Binder design against the head-tail adaptor of Roseibium alexandrii

This site on the Roseibium alexandrii head-tail adaptor posed a problem of mixed chemistry. A binder had to cover aliphatic and aromatic side chains on a helix and neighboring strands, while accommodating the arginines and glutamates around them. The starting design was a helical minibinder of 90 residues. All structures and outcomes described here were computed, and none was measured in an experiment.

Target sequence: MLDVSLAVGALAKTVVLKTRDAGEYDQNGNWIAGAETSQNIQATVQPMRGRQLEDLPEGIRTEAKWLIWSRWDLAVDDHIETGGETYRVMYVWPREEGGFTRGVLGLTS

Starting binder sequence: SNLSKEALEFLEAFESHAYKTYDEFLEDSGDEEEALKDTVNEMYSLARFFSELDLQLEILGVLSEEEREEFADELYEIVEEVREDIEANQ

Predicted structure:
């Protein structure tokens, strides 16, 4: 019998999360953007289906491609590299405490 | 219930996982109310994960749309039953 933790693991794969570090102000008050970093995370990724698209804000439905679940925090405008392609996190549902982050990946301009 | 034997066995494992999760959170925090809250949050998140993915785990078999809805309902019901049981014993 497969246990719950093993089932979650079997549905996950390694993807690359690309984020930007926090920026800072220099001595003159100019904003200096943070560096981009990359890290491997475990995530479950599935193609979005028509019924799932109905829950999305209208402005992102045509670009939405993947539903993503991960224990790792994701934010809108983070990037996910998987399958040789890079996608933008377009939407993140409010996170249930201690649970999965659930988000939408899509093409970027 | 029209669920397969495999699906029913998974639901039993899900329930067992909820109690184990509570025991682990309680051991970590020492706070029964915090451990229960964290357990319920974790188990709801798992219920949503398993109910909303197009899950094709070999151990569950192929479920019809009606069976998937029943399976999802049972996952959420288990979380509530475990919550109530633990609250009653605090």
């Amino acid at each position: 019998m497969l246990d719950v933790s093993l089932a979650v693991g079997a549905l996950a794969k390694t993807v690359v999360l690309k984020t930007r570090d926090a920026g800072e102000y220099d001595q003159n008050g100019n904003w200096i953007a943070g560096a981009e970093t990359s890290q491997n995370i475990q995530a479950t990724v599935q193609p979005m289906r028509g019924r799932q698209l109905e829950d999305l804000p209208e402005g992102i439905r045509t670009e939405a491609k993947w539903l993503i679940w991960s224990r790792w925090d994701l934010a809108v405008d983070d990037h996910i590299e998987t399958g040789g392609e890079t996608y933008r996190v377009m939407y993140v549902w409010p996170r249930e405490e201690g649970g999965f982050t659930r988000g939408v990946l899509g093409l970027t301009s | 219930s029209n669920l397969s034997k495999e699906a029913l066995e998974f639901l039993e494992a899900f329930e067992s996982h909820a109690y184990k999760t509570y025991d682990e959170f309680l051991e970590d925090s020492g706070d029964e109310e915090e451990a229960l809250k964290d357990t319920v949050n974790e188990m709801y998140s798992l219920a949503r994960f398993f109910s909303e993915l197009d899950l094709q785990l070999e151990i569950l078999g192929v479920l019809s749309e009606e069976e998937r809805e029943e399976f999802a309902d049972e996952l959420y019901e288990i979380v509530e039953e475990v919550r109530e049981d633990i609250e009653a014993n605090q």

Each step made substitutions in the running best, initially the starting design, and was compared with it.

Step 1. N41K and L57S replaced an asparagine in binder helix 2 that hydrogen-bonded to target Glu97 and a leucine in helix 3 that lay against target Leu11. The pair was predicted to be harmless, and the running best stood. Lys41 only grazed Glu97, Ser57 made no lasting contact, and the salt bridges from binder Lys37 and Arg48 to target Glu97 and Glu96 disappeared. These interactions apparently contributed little.

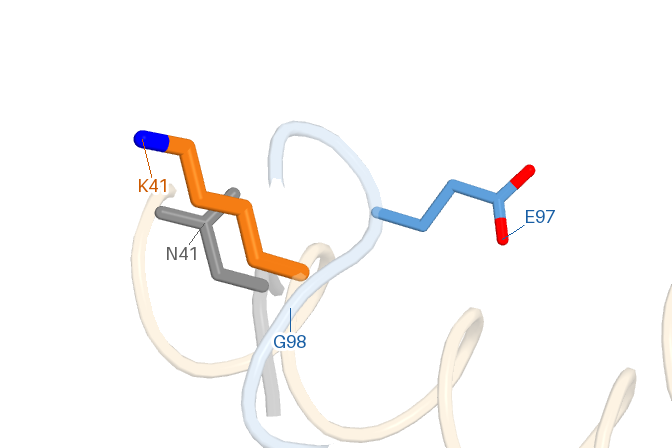
N41K near target Glu97 and Gly98, with the old side chain in gray, the new one in orange and target residues in blue. In every panel, a dashed line is a polar contact in that particular model; the description keeps to bonds found in a majority of the models.

Step 2. Y44M and R48F both fell in helix 2. Binder Tyr44 had no regular partner, while Arg48 bridged to target Glu96 and lay against Trp69 and the like-charged Arg102. Predicted affinity decreased, and the pair was dropped. Met44 stayed clear of the target, Phe48 retained only Arg102, and binder Ser45 lost its hydrogen bond to the backbone of target Phe100. A ring may have suited this charged edge poorly, though Y44M could have shared the blame.

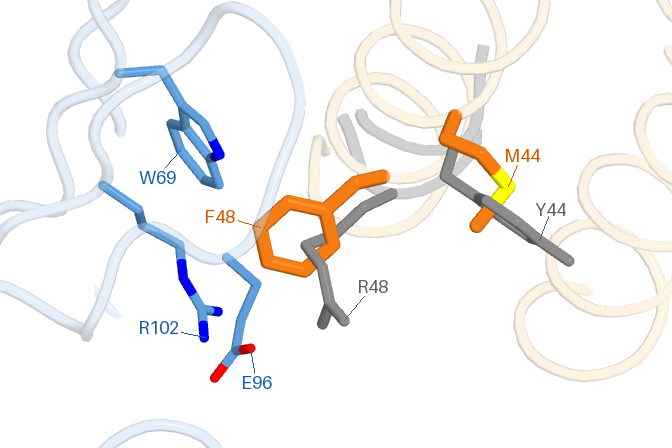
R48F and Y44M, shown with target Trp69, Glu96 and Arg102.

Step 3. E9K reversed a charge in helix 1, away from the interface. D54T removed a helix 3 aspartate that formed a salt bridge with target Arg49 and a backbone hydrogen bond to Gln46. Predicted affinity decreased sharply, and the variant was rejected. It could not be placed reliably on the target. Losing the charge that complemented Arg49 was a plausible cause, but neither substitution was tested alone.

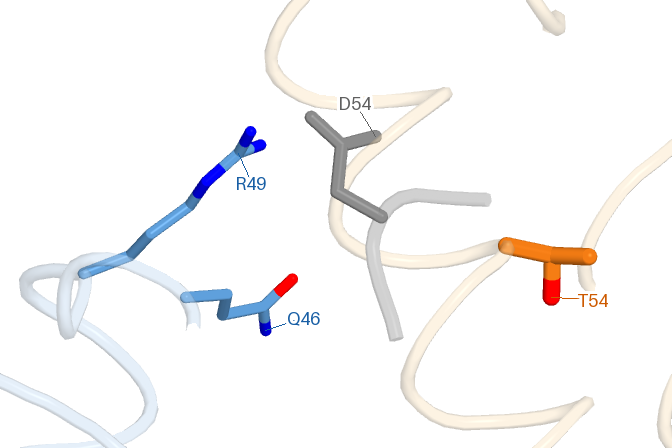
D54T with target Gln46 and Arg49, the variant overlaid on the earlier design's pose.

Step 4. E9R changed the same noncontacting position, while E52K replaced a helix 2 glutamate that rested on target Trp69 and paired with Arg102. The combination was predicted to be very harmful and was discarded. No dependable binding arrangement emerged. Lysine would have put a positive charge beside Arg102, although a contribution from Arg9 could not be excluded.

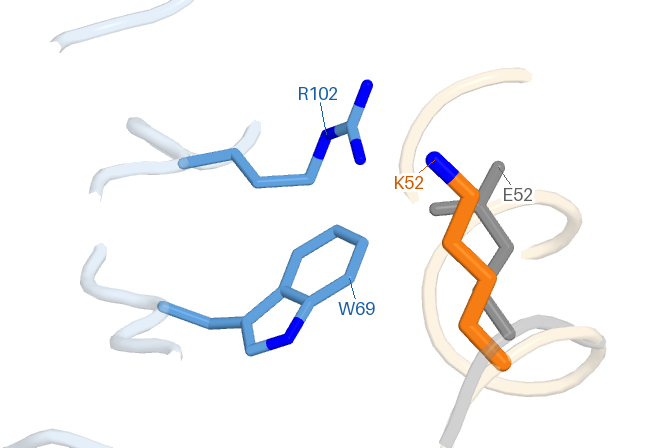
E52K with target Trp69 and Arg102, the variant overlaid on the earlier design's pose.

Step 5. N41A and E42K altered neighbors in helix 2, of which Asn41 hydrogen-bonded to target Glu97 and Glu42 formed a salt bridge with target Arg71. A large decrease in predicted affinity ruled the pair out. The binder's placement became uncertain. Since step 1 had tolerated losing the Asn41 hydrogen bond, the charge reversal opposite Arg71 was the likelier cause.

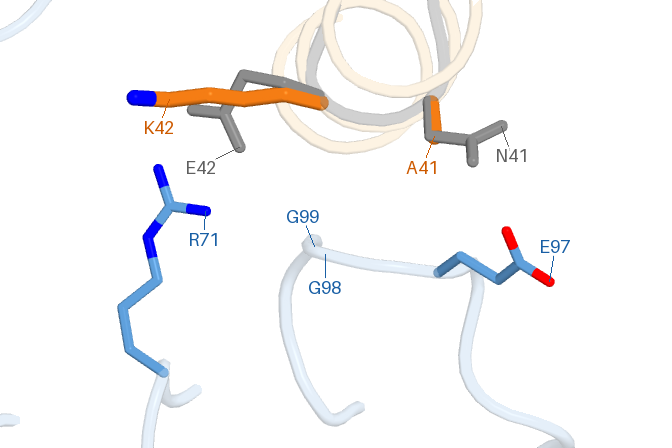
E42K and N41A with target Arg71, Glu97, Gly98 and Gly99, the variant overlaid on the earlier design's pose.

Step 6. L55E and I59T made helix 3 more polar where binder Leu55 touched target Leu11 and Ile59 touched target Leu2. Predicted affinity was essentially unchanged, so the running best stayed. Glu55 brushed target Arg49, and Thr59 had no consistent partner. The original hydrophobic contacts were probably peripheral.

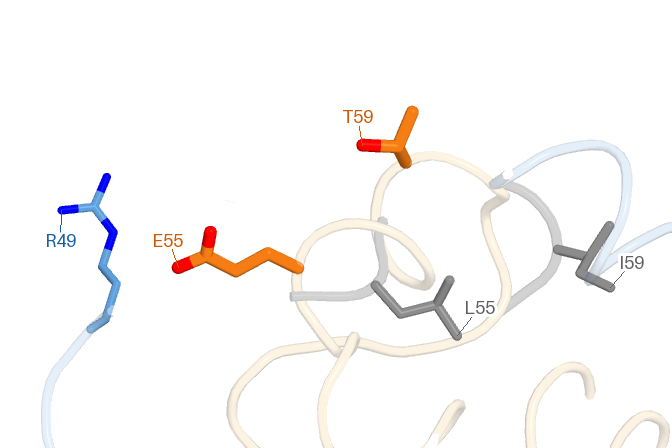
I59T and L55E with target Arg49, the old binder overlaid on the new pose.

Step 7. D85E lengthened an acidic side chain in helix 4 that did not engage the target. It was predicted to be harmless but was not adopted. Glu85 also stayed out of reach. Elsewhere, binder Glu65 paired with target Arg51, binder Arg68 approached the like-charged target Arg49, and the bridge from binder Arg48 to target Glu96 lapsed. So remote a substitution offered no clear explanation for these shifts.

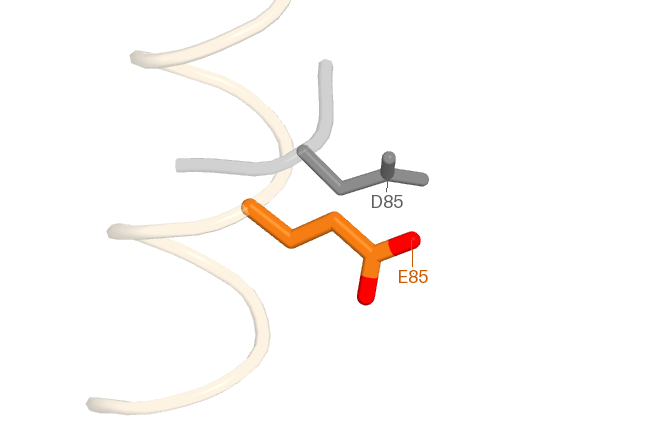
D85E, with no target residue close enough to be drawn.

Step 8. Q56L replaced a helix 3 glutamine that had no persistent contact with the target. Predicted affinity increased, and this design became the running best. Leu56 lightly touched target Leu2 and Leu11. Binder Leu46 gained contact with target Phe100 and Asp54 settled against Gln46, while Phe49 and Phe50 lost touch with target Leu11 and Ala7, respectively. Leucine probably matched the nonpolar surroundings better than an amide, though its direct contacts were slight.

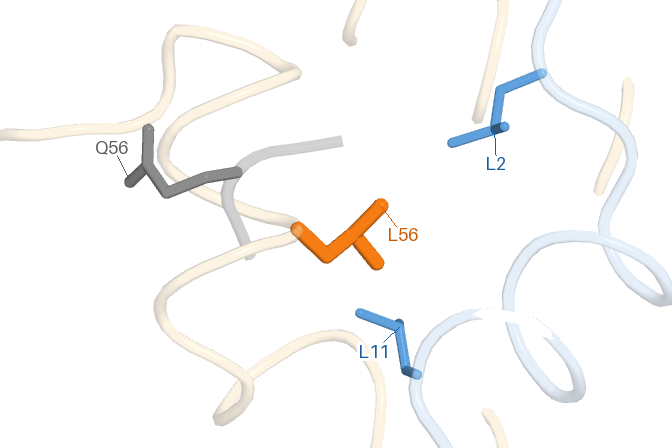
Q56L beside target Leu2 and Leu11.

Step 9. R48Y removed the binder arginine, which in this running best lay against target Arg102, positive charge beside positive charge. The substitution was predicted to be harmful and was not kept. Tyr48 both touched and hydrogen-bonded to Arg102, but binder Leu53 lost contact with target Thr44. Together with step 2, this suggested that a rigid ring here disturbed nearby packing, outweighing any relief of repulsion.

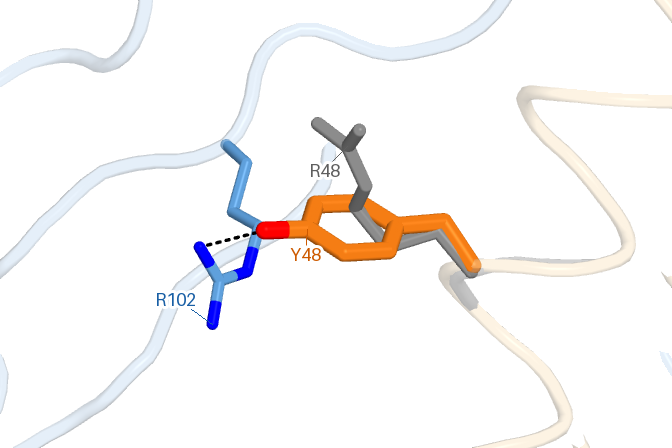
R48Y beside target Arg102.

Step 10. F14M replaced a helix 1 phenylalanine that only skimmed target Val4, and R48Q again removed the arginine next to target Arg102. Predicted affinity increased, and both were carried forward. Met14 sat against Val4, which binder Phe10 no longer touched, and Gln48 stayed in contact with Arg102. Flexible methionine may have fitted Val4 better, and glutamine may have eased repulsion without adding a ring, but their contributions could not be separated.

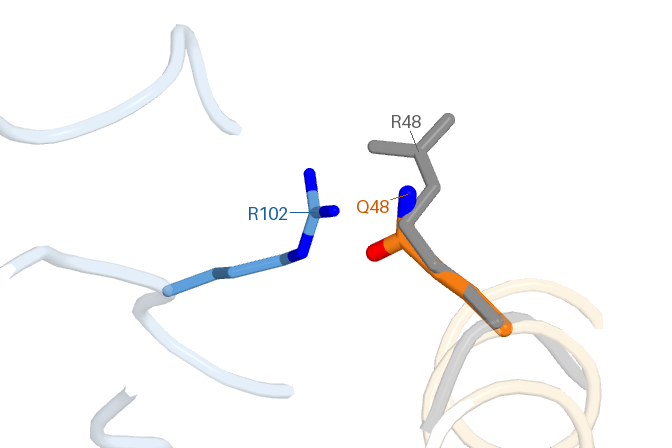
R48Q beside target Arg102.

Step 11. L53M changed the loop residue between helices 2 and 3, then touching target Leu11 and Thr44. I59F enlarged a helix 3 residue that by now had no stable contact. The pair was predicted to be helpful and joined the running best. Met53 kept both partners and added target Trp69, while Phe59 reached target Leu2. Binder Phe10 also gained Ala7, Phe49 gained Val8, and Gln48 moved from Arg102 to Trp69. The greater reach of either new side chain may have improved hydrophobic coverage.

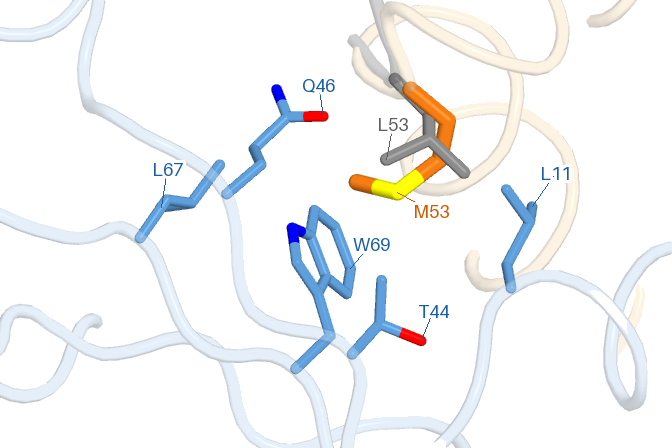
L53M among target Leu11, Thr44, Gln46, Leu67 and Trp69.

Step 12. F49I shrank a helix 2 residue that spanned target Val8, Leu11, Thr44, Trp69 and Phe100. Predicted affinity decreased, so phenylalanine was retained. Ile49 reached only Trp69 and Phe100, and binder Gln48 and Met53 both lost Trp69, despite some new contacts elsewhere. The shorter, branched side chain probably could not fill the space between the target's helix and strands.

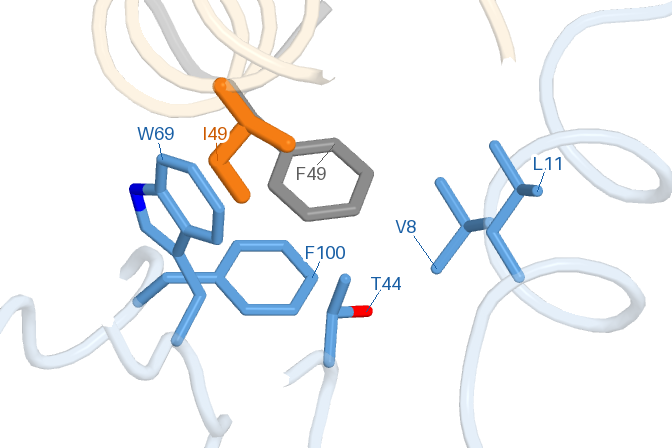
F49I among target Val8, Leu11, Thr44, Trp69 and Phe100.

Step 13. L46W enlarged a helix 2 residue seated against target Val4 and Phe100. This was predicted to be strongly harmful and was set aside. Trp46 kept the same partners, while binder Phe59 lost target Leu2. Those contacts hardly explained so large an effect, though the bulky indole may have crowded a space suited to leucine.

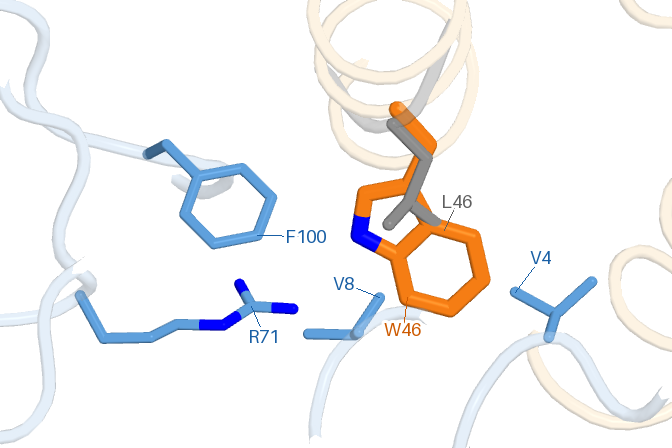
L46W with target Val4, Val8, Arg71 and Phe100.

Step 14. F10L and M14L placed leucines in helix 1, where binder Phe10 touched target Leu2 and Ala7 and Met14 touched Val4. Predicted affinity decreased greatly, and neither was kept. Leu10 retained Leu2 but not Ala7, and Leu14 still met Val4. The shorter side chains may have fitted the target or the binder's own core less well, but the modest contact change left the size of the loss unexplained.

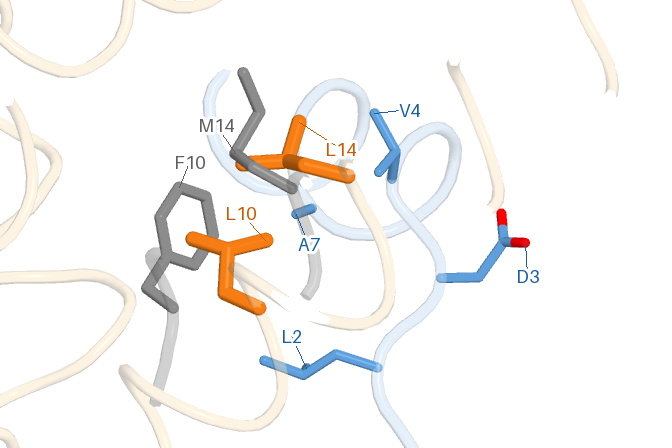
F10L and M14L with target Leu2, Asp3, Val4 and Ala7.

Step 15. H17L replaced a helix 1 histidine that rested against target Val4. It was predicted to be harmful, and histidine stayed. Leu17 maintained the contact, and binder Phe10 and Ala13 joined it on Val4. However, Phe10 lost target Ala7, Gln48 lost Trp69, and Ser45 lost its hydrogen bond to the Phe100 backbone. Closer packing around Val4 may have shifted the binder at the expense of other contacts.

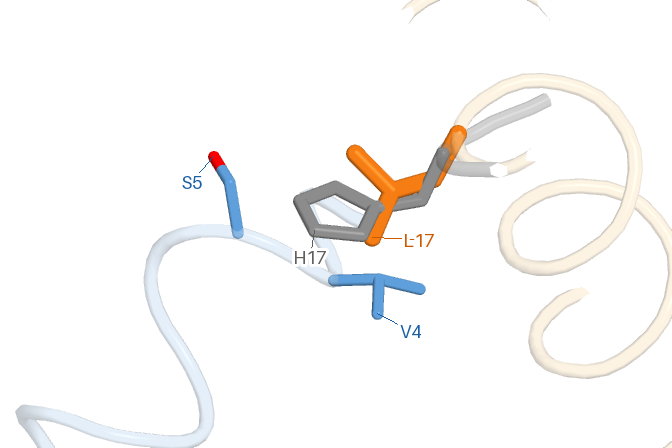
H17L near target Val4 and Ser5.

Step 16. F50M and E52D both changed helix 2. Binder Phe50 covered target Val4, Ala7, Val8 and Leu11, while Glu52 touched Trp69, paired with Arg102 and made a backbone hydrogen bond to Gln46. A steep decrease in predicted affinity left the running best in place. The variant had no trustworthy pose. Methionine lacked the ring's broad face and aspartate may have been too short for Arg102, so either could have been responsible.

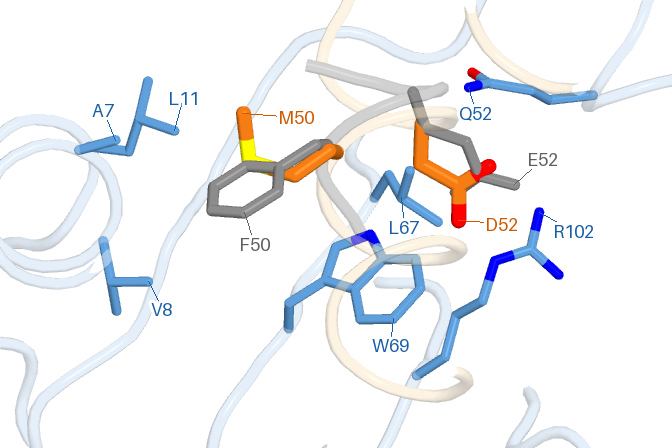
F50M and E52D with target Ala7, Val8, Leu11, Gln52, Leu67, Trp69 and Arg102, the variant overlaid on the earlier design's pose.

Step 17. E52K, this time alone, reversed the charge of the binder glutamate lying against target Trp69 and bridging to Arg102. It was predicted to be severely harmful and was rejected. Lys52 sat against the like-charged Arg102, without the former Trp69 and Gln46 contacts. Binder Ser45 lost its hydrogen bond, Gln48 lost Trp69, and Phe49 lost Leu11. Turning attraction into repulsion probably unsettled the surrounding interface, and could by itself have accounted for step 4.

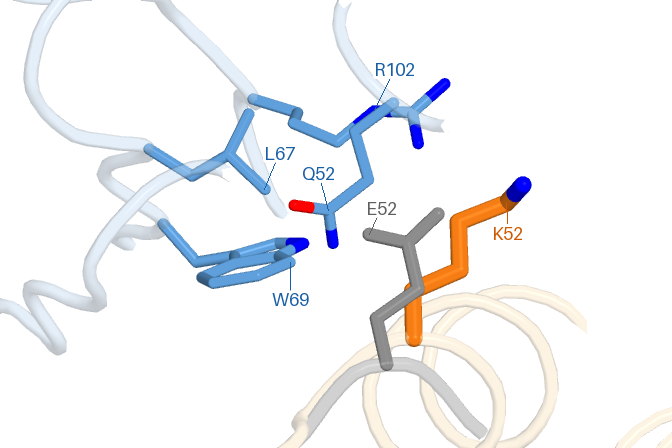
E52K with target Gln52, Leu67, Trp69 and Arg102.

Step 18. S45E replaced the helix 2 serine that lay against target Gly99 and hydrogen-bonded to the Phe100 backbone, while F59R replaced the ring touching target Leu2. Predicted affinity decreased, and the pair was not adopted. Glu45 preserved the serine's interactions, but Arg59 found no lasting partner and binder Gln48 lost target Trp69. The cost may have come from losing Leu2 or from crowding the target's glycine loop with a larger, charged residue.

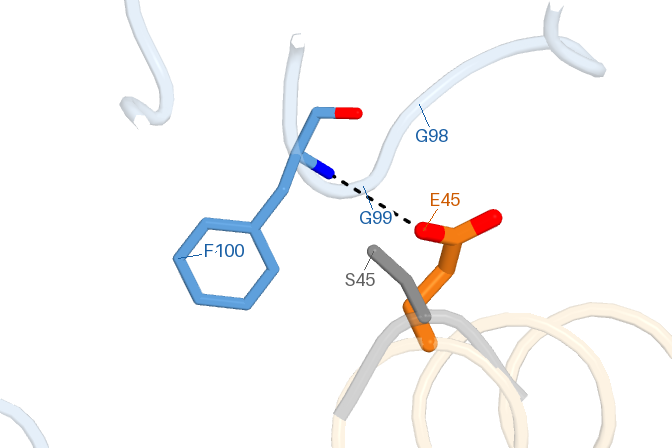
S45E beside target Gly98, Gly99 and Phe100.

The best design overall came from step 11 and carried F14M, R48Q, L53M, Q56L and I59F. Its predicted affinity was far higher than that of the starting design, and its interface was modelled with confidence.

Final binder sequence: SNLSKEALEFLEAMESHAYKTYDEFLEDSGDEEEALKDTVNEMYSLAQFFSEMDLLLEFLGVLSEEEREEFADELYEIVEEVREDIEANQ

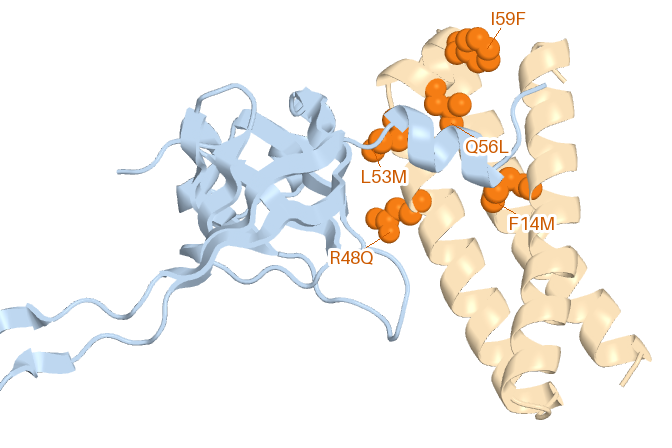
The final complex, with the target in pale blue, the binder in pale orange and side chains that differ from the start as orange spheres.

The predictions favored a closely fitted hydrophobic center on binder helix 2, with Phe49 spanning the target's helix and strands, Phe50 covering that helix, and leucine rather than tryptophan at position 46. Around it, they favored Phe10, Met14 and His17 along target Leu2, Val4 and Ala7, and nonpolar Met53, Leu56 and Phe59 toward target Trp69, Leu11 and Leu2. Of the adopted substitutions, only Q56L was shown to help on its own.

At the rim, the predictions favored acidic side chains facing the target's arginines. The clearest case was binder Glu52 opposite Arg102, while Glu42 opposite Arg71 and Asp54 opposite Arg49 were supported only by paired substitutions. The best design also had neutral Gln48 and a small Ser45 hydrogen-bonding to the target backbone. Binder positions 41, 55, 57 and 85 appeared more forgiving. The changes to avoid were positive charges facing the target's arginines, aromatic rings at position 48, leucine at position 17 and smaller replacements for the central phenylalanines.